The target is a sulfite oxidase-like oxidoreductase from Streptomyces.

Target sequence: MGDGAGEIFPWRCAHRRSFDELSALPGVTVETDLHCASGTTSTDHEFFGIAAGTILDLAPPAPEVTHVMAWAEYGYSANLRLADFTSERTVLATHHGGEPLTVEHGFPLCLVVPHLYGYKGPKWLRAIEYMTADRRGFWEERGYHNIADPWTEQRHSYQEE

Starting binder: MNDFIDMDEEMEKFEEVMVKFRKLYEEGKFTEKELEELFKLIDQIGDKEIREEMRKRILARYKEENR

Here is the predicted structure of the unmutated complex.
Amino acid sequence: MGDGAGEIFPWRCAHRRSFDELSALPGVTVETDLHCASGTTSTDHEFFGIAAGTILDLAPPAPEVTHVMAWAEYGYSANLRLADFTSERTVLATHHGGEPLTVEHGFPLCLVVPHLYGYKGPKWLRAIEYMTADRRGFWEERGYHNIADPWTEQRHSYQEE
Amino acid sequence: MNDFIDMDEEMEKFEEVMVKFRKLYEEGKFTEKELEELFKLIDQIGDKEIREEMRKRILARYKEENR
């Protein structure tokens, strides 16, 4: 957590990867719209980076892992069901529109979860923590929906069962 | 929660502050004046717990960079 540099997978077995080591891995391109919890959609984005499935190949989760916590700079976080993190289109992005990320898009590393609202993909990503029980991230603790599916408009926690 | 704060506006203000903070950090260590300007922006956030958390994190980073 905090300023622990280079930790990508800090559950039970700490696995450290530098940004350079991650950047050397084969990348994928994902084209997507981005869905804001405010109800707006920003269209036609292109991200390049490391598929989330590559993270699981490098650091396989224990069978009892059900969720991940994505940790970002400055204490920001988002929790995700493991299936959402491992979706084929989830990417740890290093580039947007063919260029390195801008600060606004999360330079140098951003999690992008295309099928969920944008707050589920932290900018300035620092670590992925495997969890065996769900814990709410920053916005999820503060009134935003724990799953965040835009297609069913899961925007606020009061909508939860 | 009996909260008259627009949560979508709170998320947008939070992001604006964090982007500005990150830009200053990427340009090198930032000044006390810039820290004060960030805190003024944080004051516009309605949620007290968010304001306190943001100030704590930003101040800790400022102290670390200006030792």

All structures here are computer models, and every effect on binding is predicted from them rather than measured.

What do V19I and F21M do to the starting binder? Both sit in its first helix, where Val19 rests against the target's Glu104 and Trp124, and Phe21 against its Tyr74. Predicted affinity hardly moves, so the starting binder remains the incumbent, the best design so far. The new side chains keep the same partners, probably trading one nonpolar surface for another, although the binder's Arg22 loses its hydrogen bond to Tyr74.

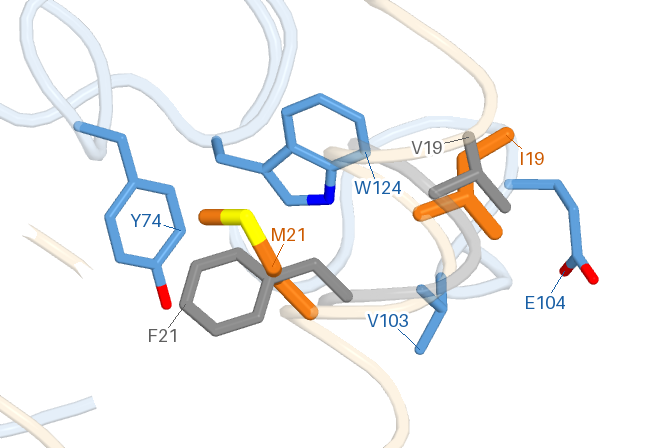
V19I and F21M beside target Tyr74, Val103, Glu104 and Trp124, with old side chains gray, new ones orange and target residues blue. Each close-up shows one of several predicted models, with close polar atoms joined by dashes; some don't hold up in repeat predictions, and the text doesn't count them.

How does the binder respond to R22T and R57L? Arg22 forms a salt bridge with the target's Glu73, hydrogen-bonds to Tyr74 and the Phe107 backbone, and lies against Val103 and Trp124. Arg57, in the third helix, covers target Tyr74 and Gly75. Computed binding stays about level, and neither edit is kept. Thr22 retains just the Tyr74 hydrogen bond and the Val103 contact, while Leu57 touches Tyr74. The arginines may contribute less than their reach suggests, since holding a long, charged side chain in place has a cost.

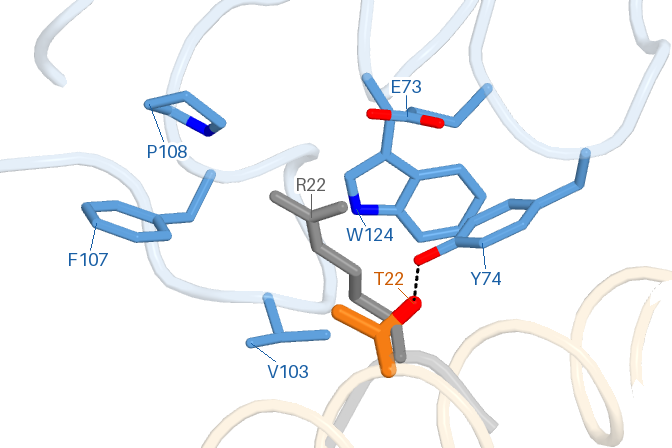
R22T with target Glu73, Tyr74, Val103, Phe107 and Trp124.

What about F21A with R61K? The binder's Phe21 and Arg61 both lean on Tyr74, in a target loop. Computed binding goes up, and this design becomes the incumbent. Ala21 still reaches the ring, and Lys61 adds a salt bridge to target Glu73, despite the like charge of target Arg126 nearby. Binder Ile58 also meets Tyr74 and Met7 gains target Trp139 and Arg142, while Arg22 loses its Tyr74 hydrogen bond. Less bulk may let the helices settle around the tyrosine, but the credit belongs to the pair.

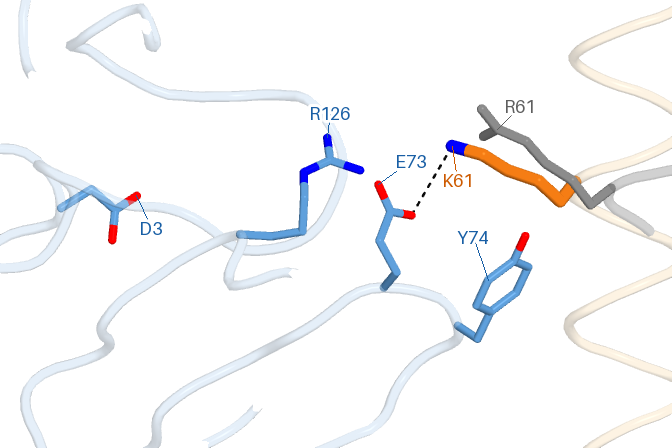
R61K with target Glu73, Tyr74 and Arg126.

Does the length of an acidic side chain matter in E15D? Glu15, in the binder's first helix, forms a salt bridge with the target's Lys123. Predicted affinity is essentially unchanged, and Glu15 stays. Aspartate makes the same bridge, presumably because the flexible lysine can accommodate a shorter partner.

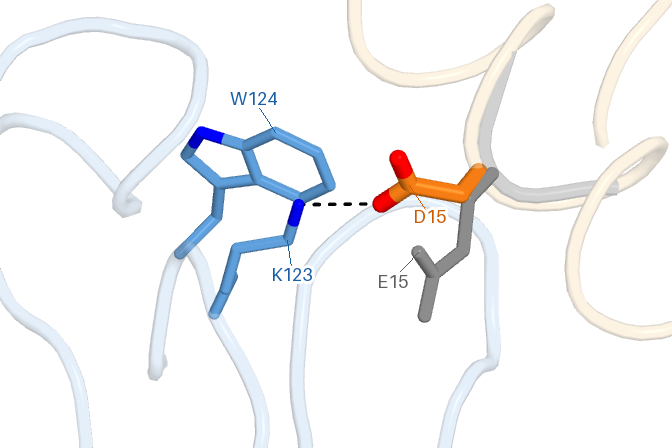
E15D with target Lys123 and Trp124.

What happens with R57N alone? The binder's Arg57 lies across target Tyr74 and Gly75 without a hydrogen bond to either. Predicted affinity rises, and Asn57 joins the incumbent. Its amide hydrogen-bonds to the Tyr74 backbone while staying against that residue. Binder Arg22 also gains contact with Tyr74, though Met7 lets go of target Arg142. A short polar group seems well suited to satisfying the loop's backbone, something the earlier leucine side chain could not do.

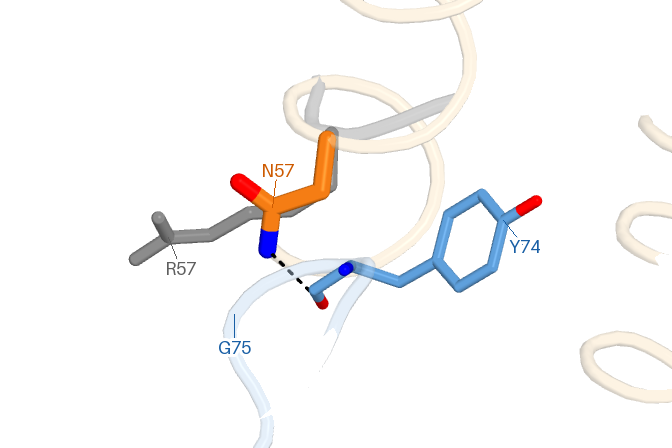
R57N with target Tyr74 and Gly75.

How does M11F fare? Met11, in the binder's first helix, nestles among the target's aromatic Tyr119, Trp139 and Tyr144. Computed binding goes down, and the edit is dropped. Phe11 has the same neighbors, and binder Met7 and Glu10 pick up contacts, but binder Asp8 loses its backbone hydrogen bond to Tyr144. A rigid ring probably nudges the helix where flexible methionine bends to fit.

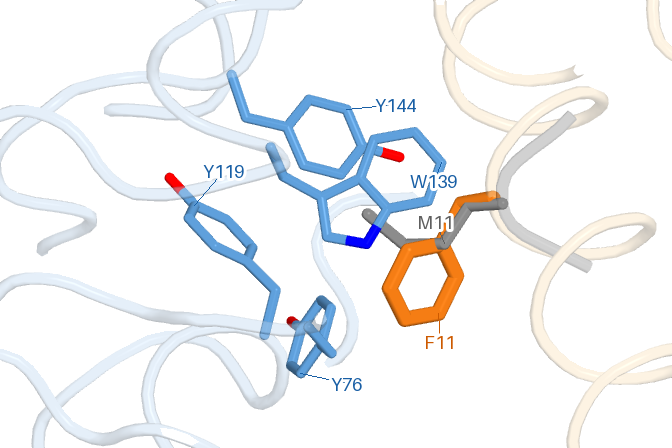
M11F with target Tyr76, Tyr119, Trp139 and Tyr144.

What comes of pairing M11L with N57Y? These replace the binder's methionine among target Tyr119, Trp139 and Tyr144, and its asparagine bonded to the Tyr74 backbone. Predicted affinity falls sharply, and the incumbent stands. The model finds no reliable bound arrangement, so there are no new contacts to read. Branched leucine may fit the aromatic cluster poorly and tyrosine may forfeit the backbone bond, but their effects cannot be separated here.

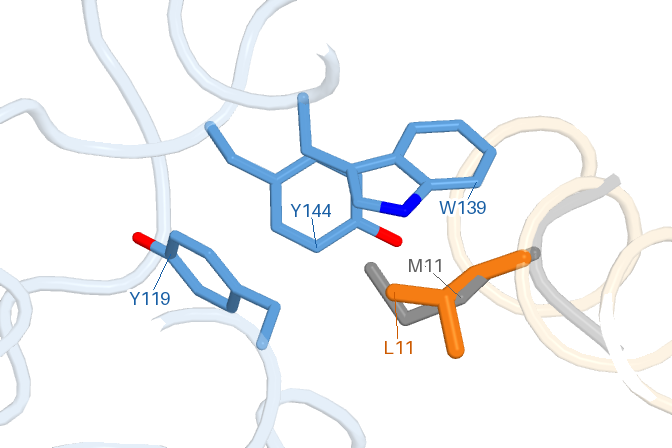
M11L with target Tyr119, Trp139 and Tyr144.

And if N57Y comes with M1I instead? Met1, in the loop at the binder's tip, has no lasting target contact, while Asn57 holds the backbone of target Tyr74. Computed binding goes down, so both edits are discarded. Ile1 finds no steady partner either, and Tyr57 lies against Tyr74 and Gly75 without the hydrogen bond. Losing that bond is the likelier cause.

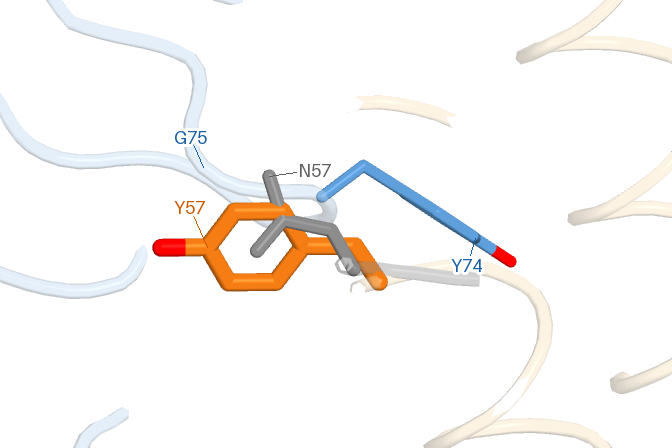
N57Y with target Tyr74 and Gly75.

What do E10R, M18Y and V19L do along the first helix? Binder Glu10 only grazes target Trp139, Met18 contacts Tyr74 and Trp124, and Val19 contacts Glu104 and Trp124. Predicted affinity holds roughly steady, and the incumbent is unchanged. Arg10 lies along Trp139 and hydrogen-bonds to the backbone of target Arg142. Tyr18 keeps the methionine's partners, while Leu19 trades Trp124 for Val103. Either each edit matters little or their gains and losses cancel.

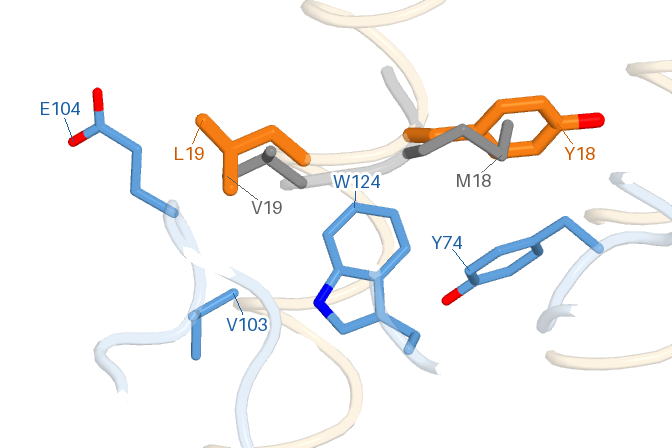
V19L and M18Y with target Tyr74, Val103, Glu104 and Trp124.

Where do E15P and N57F lead? In the incumbent's model, Glu15 only brushes target Lys123, and Asn57 bonds to the Tyr74 backbone. Computed binding goes down steeply, and neither edit survives. No trustworthy model of the complex emerges. Proline lacks the backbone NH that a helix needs and may distort the main binding helix, while phenylalanine cannot replace the asparagine's hydrogen bond.

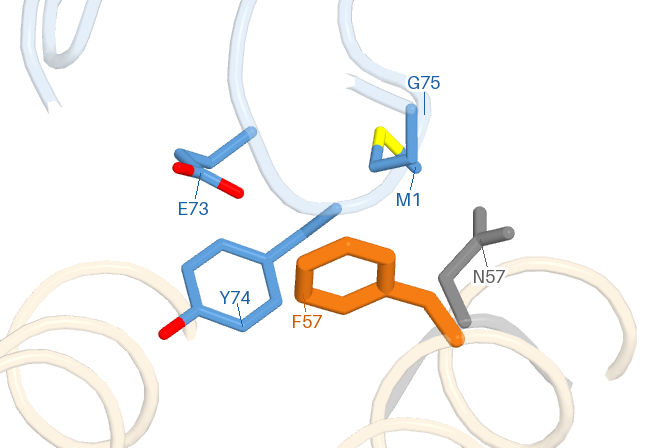
N57F, with the variant laid onto the earlier design's pose, near target Glu73, Tyr74 and Gly75.

What is the effect of V19I together with R22S? Binder Val19 touches target Glu104 and Trp124, while Arg22 pairs with Glu73 and spreads over Tyr74, Val103 and Trp124. Predicted affinity rises, making this design the incumbent. Ile19 keeps the valine's partners. Ser22 gives up the salt bridge but hydrogen-bonds to Tyr74 and Trp124, with a backbone hydrogen bond to Tyr74 as well. These close polar contacts are a plausible cause, though serine is never tested alone, and threonine brought no net gain in an earlier combination.

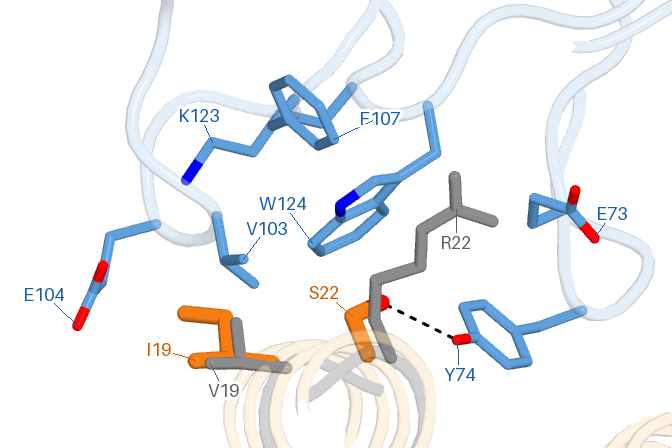
R22S and V19I with target Glu73, Tyr74, Val103, Glu104 and Trp124.

How do F14W and K61H play out? Phe14, in the binder's first helix, sits against target Tyr76, Phe138 and Trp139, and Lys61 has its salt bridge to Glu73. Computed binding goes down, and the incumbent holds. Trp14 keeps the same neighbors, but His61 offers Glu73 a hydrogen bond in place of the charge pair, and binder Ser22 loses its bonds to Tyr74. The bulkier ring may shift the helix, or the lost charge pair may be responsible.

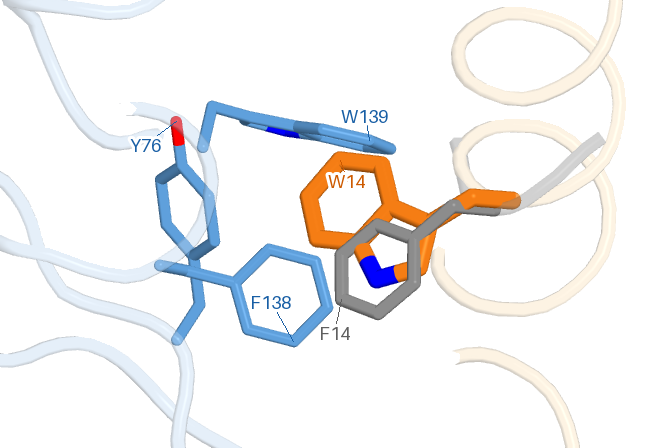
F14W with target Tyr76, Phe138 and Trp139.

What follows from M11P, F14V and I19M? Binder Met11 and Phe14 between them cover target Tyr119, Tyr144, Trp139, Tyr76 and Phe138, while Ile19 meets Glu104 and Trp124. Predicted affinity falls a long way, and the edits are set aside. Met19 keeps its partners, but Pro11 misses Tyr119 and Val14 reaches only Trp139. Binder Asp8 also loses a hydrogen bond to Tyr144. The smaller side chains probably leave the aromatic surface underfilled, and proline may bend the helix too.

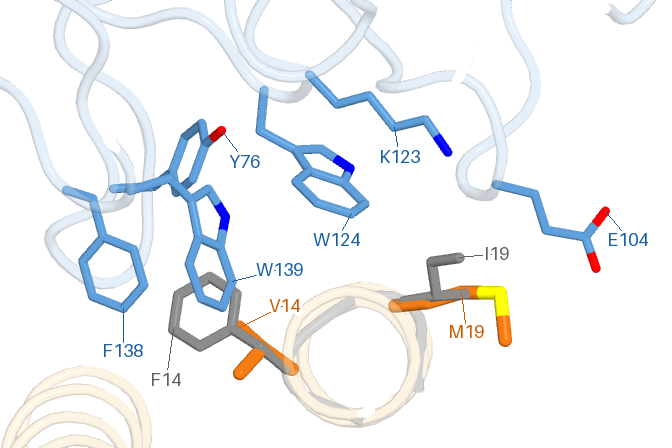
I19M and F14V with target Tyr76, Glu104, Trp124, Phe138 and Trp139.

What does M11F do now that the binder carries Ile19 and Ser22? Its Met11 still sits among target Tyr119, Trp139 and Tyr144. This time computed binding goes down heavily, and methionine stays. Phe11 contacts only Trp139, and binder Asp8 again loses its backbone hydrogen bond to Tyr144. The repeat suggests that this site needs methionine's shape and flexibility as well as its nonpolar character.

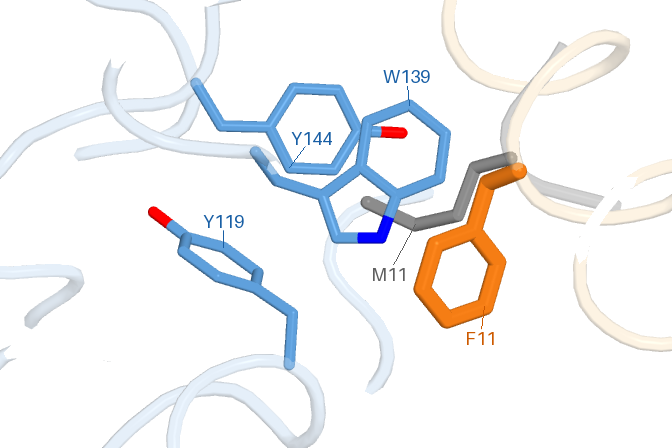
M11F with target Tyr119, Trp139 and Tyr144.

What about reversing two charges with E10R and K23E? Binder Glu10 skims target Trp139, while Lys23, further along the first helix, touches Val103 and forms a salt bridge with Glu104. Predicted affinity ends up about where it was, so neither is adopted. Arg10 again reaches Trp139 and the backbone of target Arg142, Glu23 keeps only Val103, and binder Met7 moves from Trp139 to Gly143 and His156. The lost salt bridge may be worth little, or Arg10 may offset it.

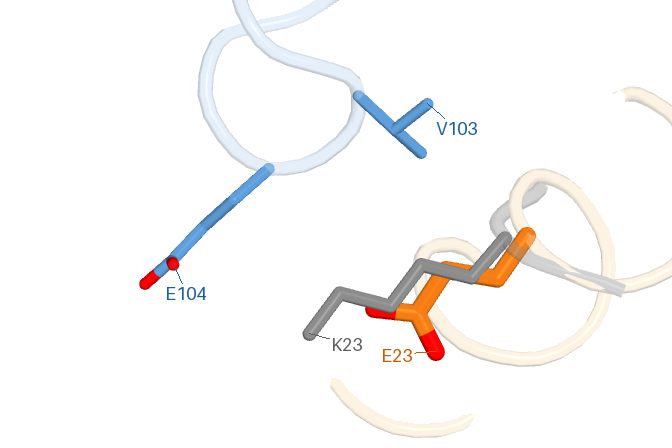
K23E with target Val103 and Glu104.

How do F14H, K23L and E53L work together? Binder Phe14 contacts target Tyr76, Phe138 and Trp139, Lys23 contacts Val103 and Glu104, and Glu53, in the third helix, just skirts Phe138. Computed binding goes up, and all three enter the incumbent. His14 keeps the aromatic partners with a smaller ring, Leu23 rests on Val103 without the salt bridge, and Leu53 only grazes Phe138 and Arg142. Leucine may suit these nonpolar neighbors better than charged side chains do, but the contacts do not clearly explain the gain.

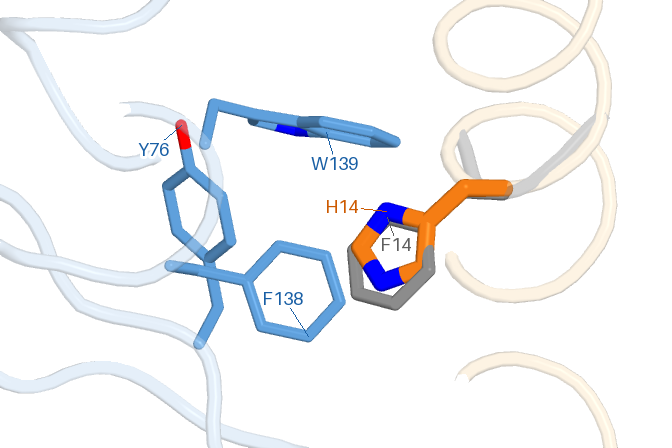
F14H with target Tyr76, Phe138 and Trp139.

What changes with M7I and M54F? Met7, early in the binder's first helix, touches target Trp139 and Tyr144 and makes a backbone hydrogen bond to the latter. Met54, in the third helix, has no steady target partner. Predicted affinity falls substantially, and both methionines stay. Ile7 keeps its hold on Tyr144 but swaps Trp139 for Gly143 and His156, while Phe54 reaches Tyr74 and Tyr76. Binder His14 and Met18 gain hydrogen bonds, yet Glu26, Ile50 and Lys61 lose contacts. The new ring may wedge the helices out of position, though neither edit is tested alone.

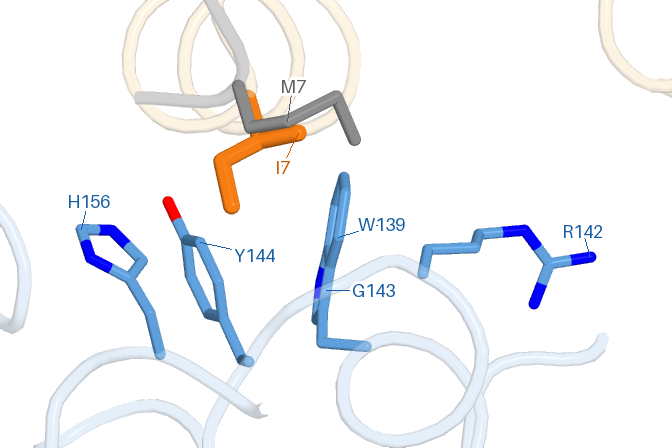
M7I with target Trp139, Gly143, Tyr144 and His156.

Does M1N make a difference? The binder's terminal Met1 has no persistent contact with the target. Computed binding is much the same, and the edit is not kept. Asn1 finds no stable partner either, as expected for a position outside the interface.

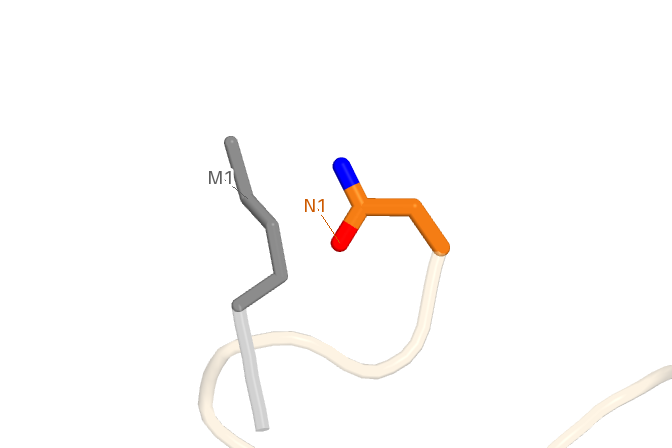
M1N, with the old binder laid onto the new pose and no target residue close enough to draw.

What results from E15A, A21R and E49Q? Binder Glu15 pairs with target Lys123, Ala21 sits against Tyr74, and Glu49, in the third helix, pairs with Arg142. Computed binding goes down by a wide margin, leaving the incumbent in place. The binder docks differently, with Arg21 forming a salt bridge to target Glu73 and a hydrogen bond to Tyr74. Ala15 touches Glu104 and Trp124, and Gln49 scarcely reaches Arg142. Removing both acids while putting a long side chain beside Tyr74 probably unsettles the original fit.

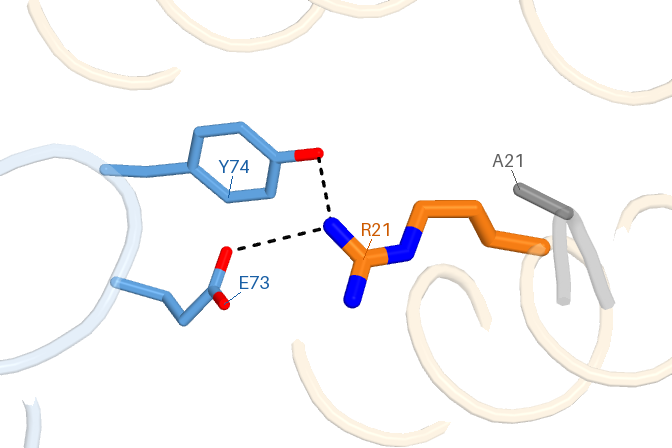
A21R, with the old binder laid onto the new pose, near target Glu73 and Tyr74.

The best design overall carries F14H, V19I, F21A, R22S, K23L, E53L, R57N and R61K. Its predicted affinity is far above that of the starting binder, and its interface is modelled with confidence.

Final binder: MNDFIDMDEEMEKHEEVMIKASLLYEEGKFTEKELEELFKLIDQIGDKEIRELMRKNILAKYKEENR

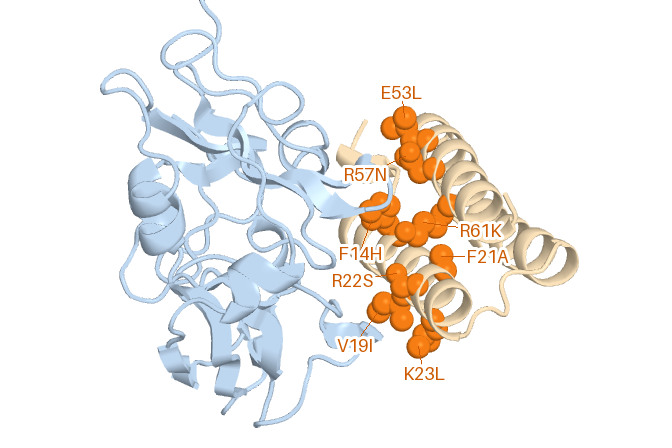
The final complex, with the target pale blue, the binder pale orange and side chains that differ from the start as orange spheres.

The predictions favor a binder whose first helix lies along the target's aromatic surface. At one end, that means flexible methionine at binder position 11 among target Tyr119, Trp139 and Tyr144, with Met7 and Asp8 hydrogen-bonded to Tyr144. Position 14 suits a modest ring, histidine or phenylalanine, against target Tyr76, Phe138 and Trp139. Nonpolar Met18, Ile19 and Leu23 on the binder cover the target's Trp124 and Val103.

Around target Tyr74, the models prefer compact side chains and well-placed hydrogen bonds: alanine at binder position 21, serine at 22 and asparagine at 57. Of these, only asparagine shows its benefit as a lone edit. The favored design also sets Lys61 against target Glu73, Glu15 against Lys123 and Glu49 against Arg142.

The predictions argue against phenylalanine at 11 and, from combined edits, against aromatic rings at 57, proline in the first helix and added bulk at 14 or 54. Above all, they favor preserving the fit around Tyr74 and Tyr144, since several designs gain new contacts and still lose computed binding when that fit is disturbed.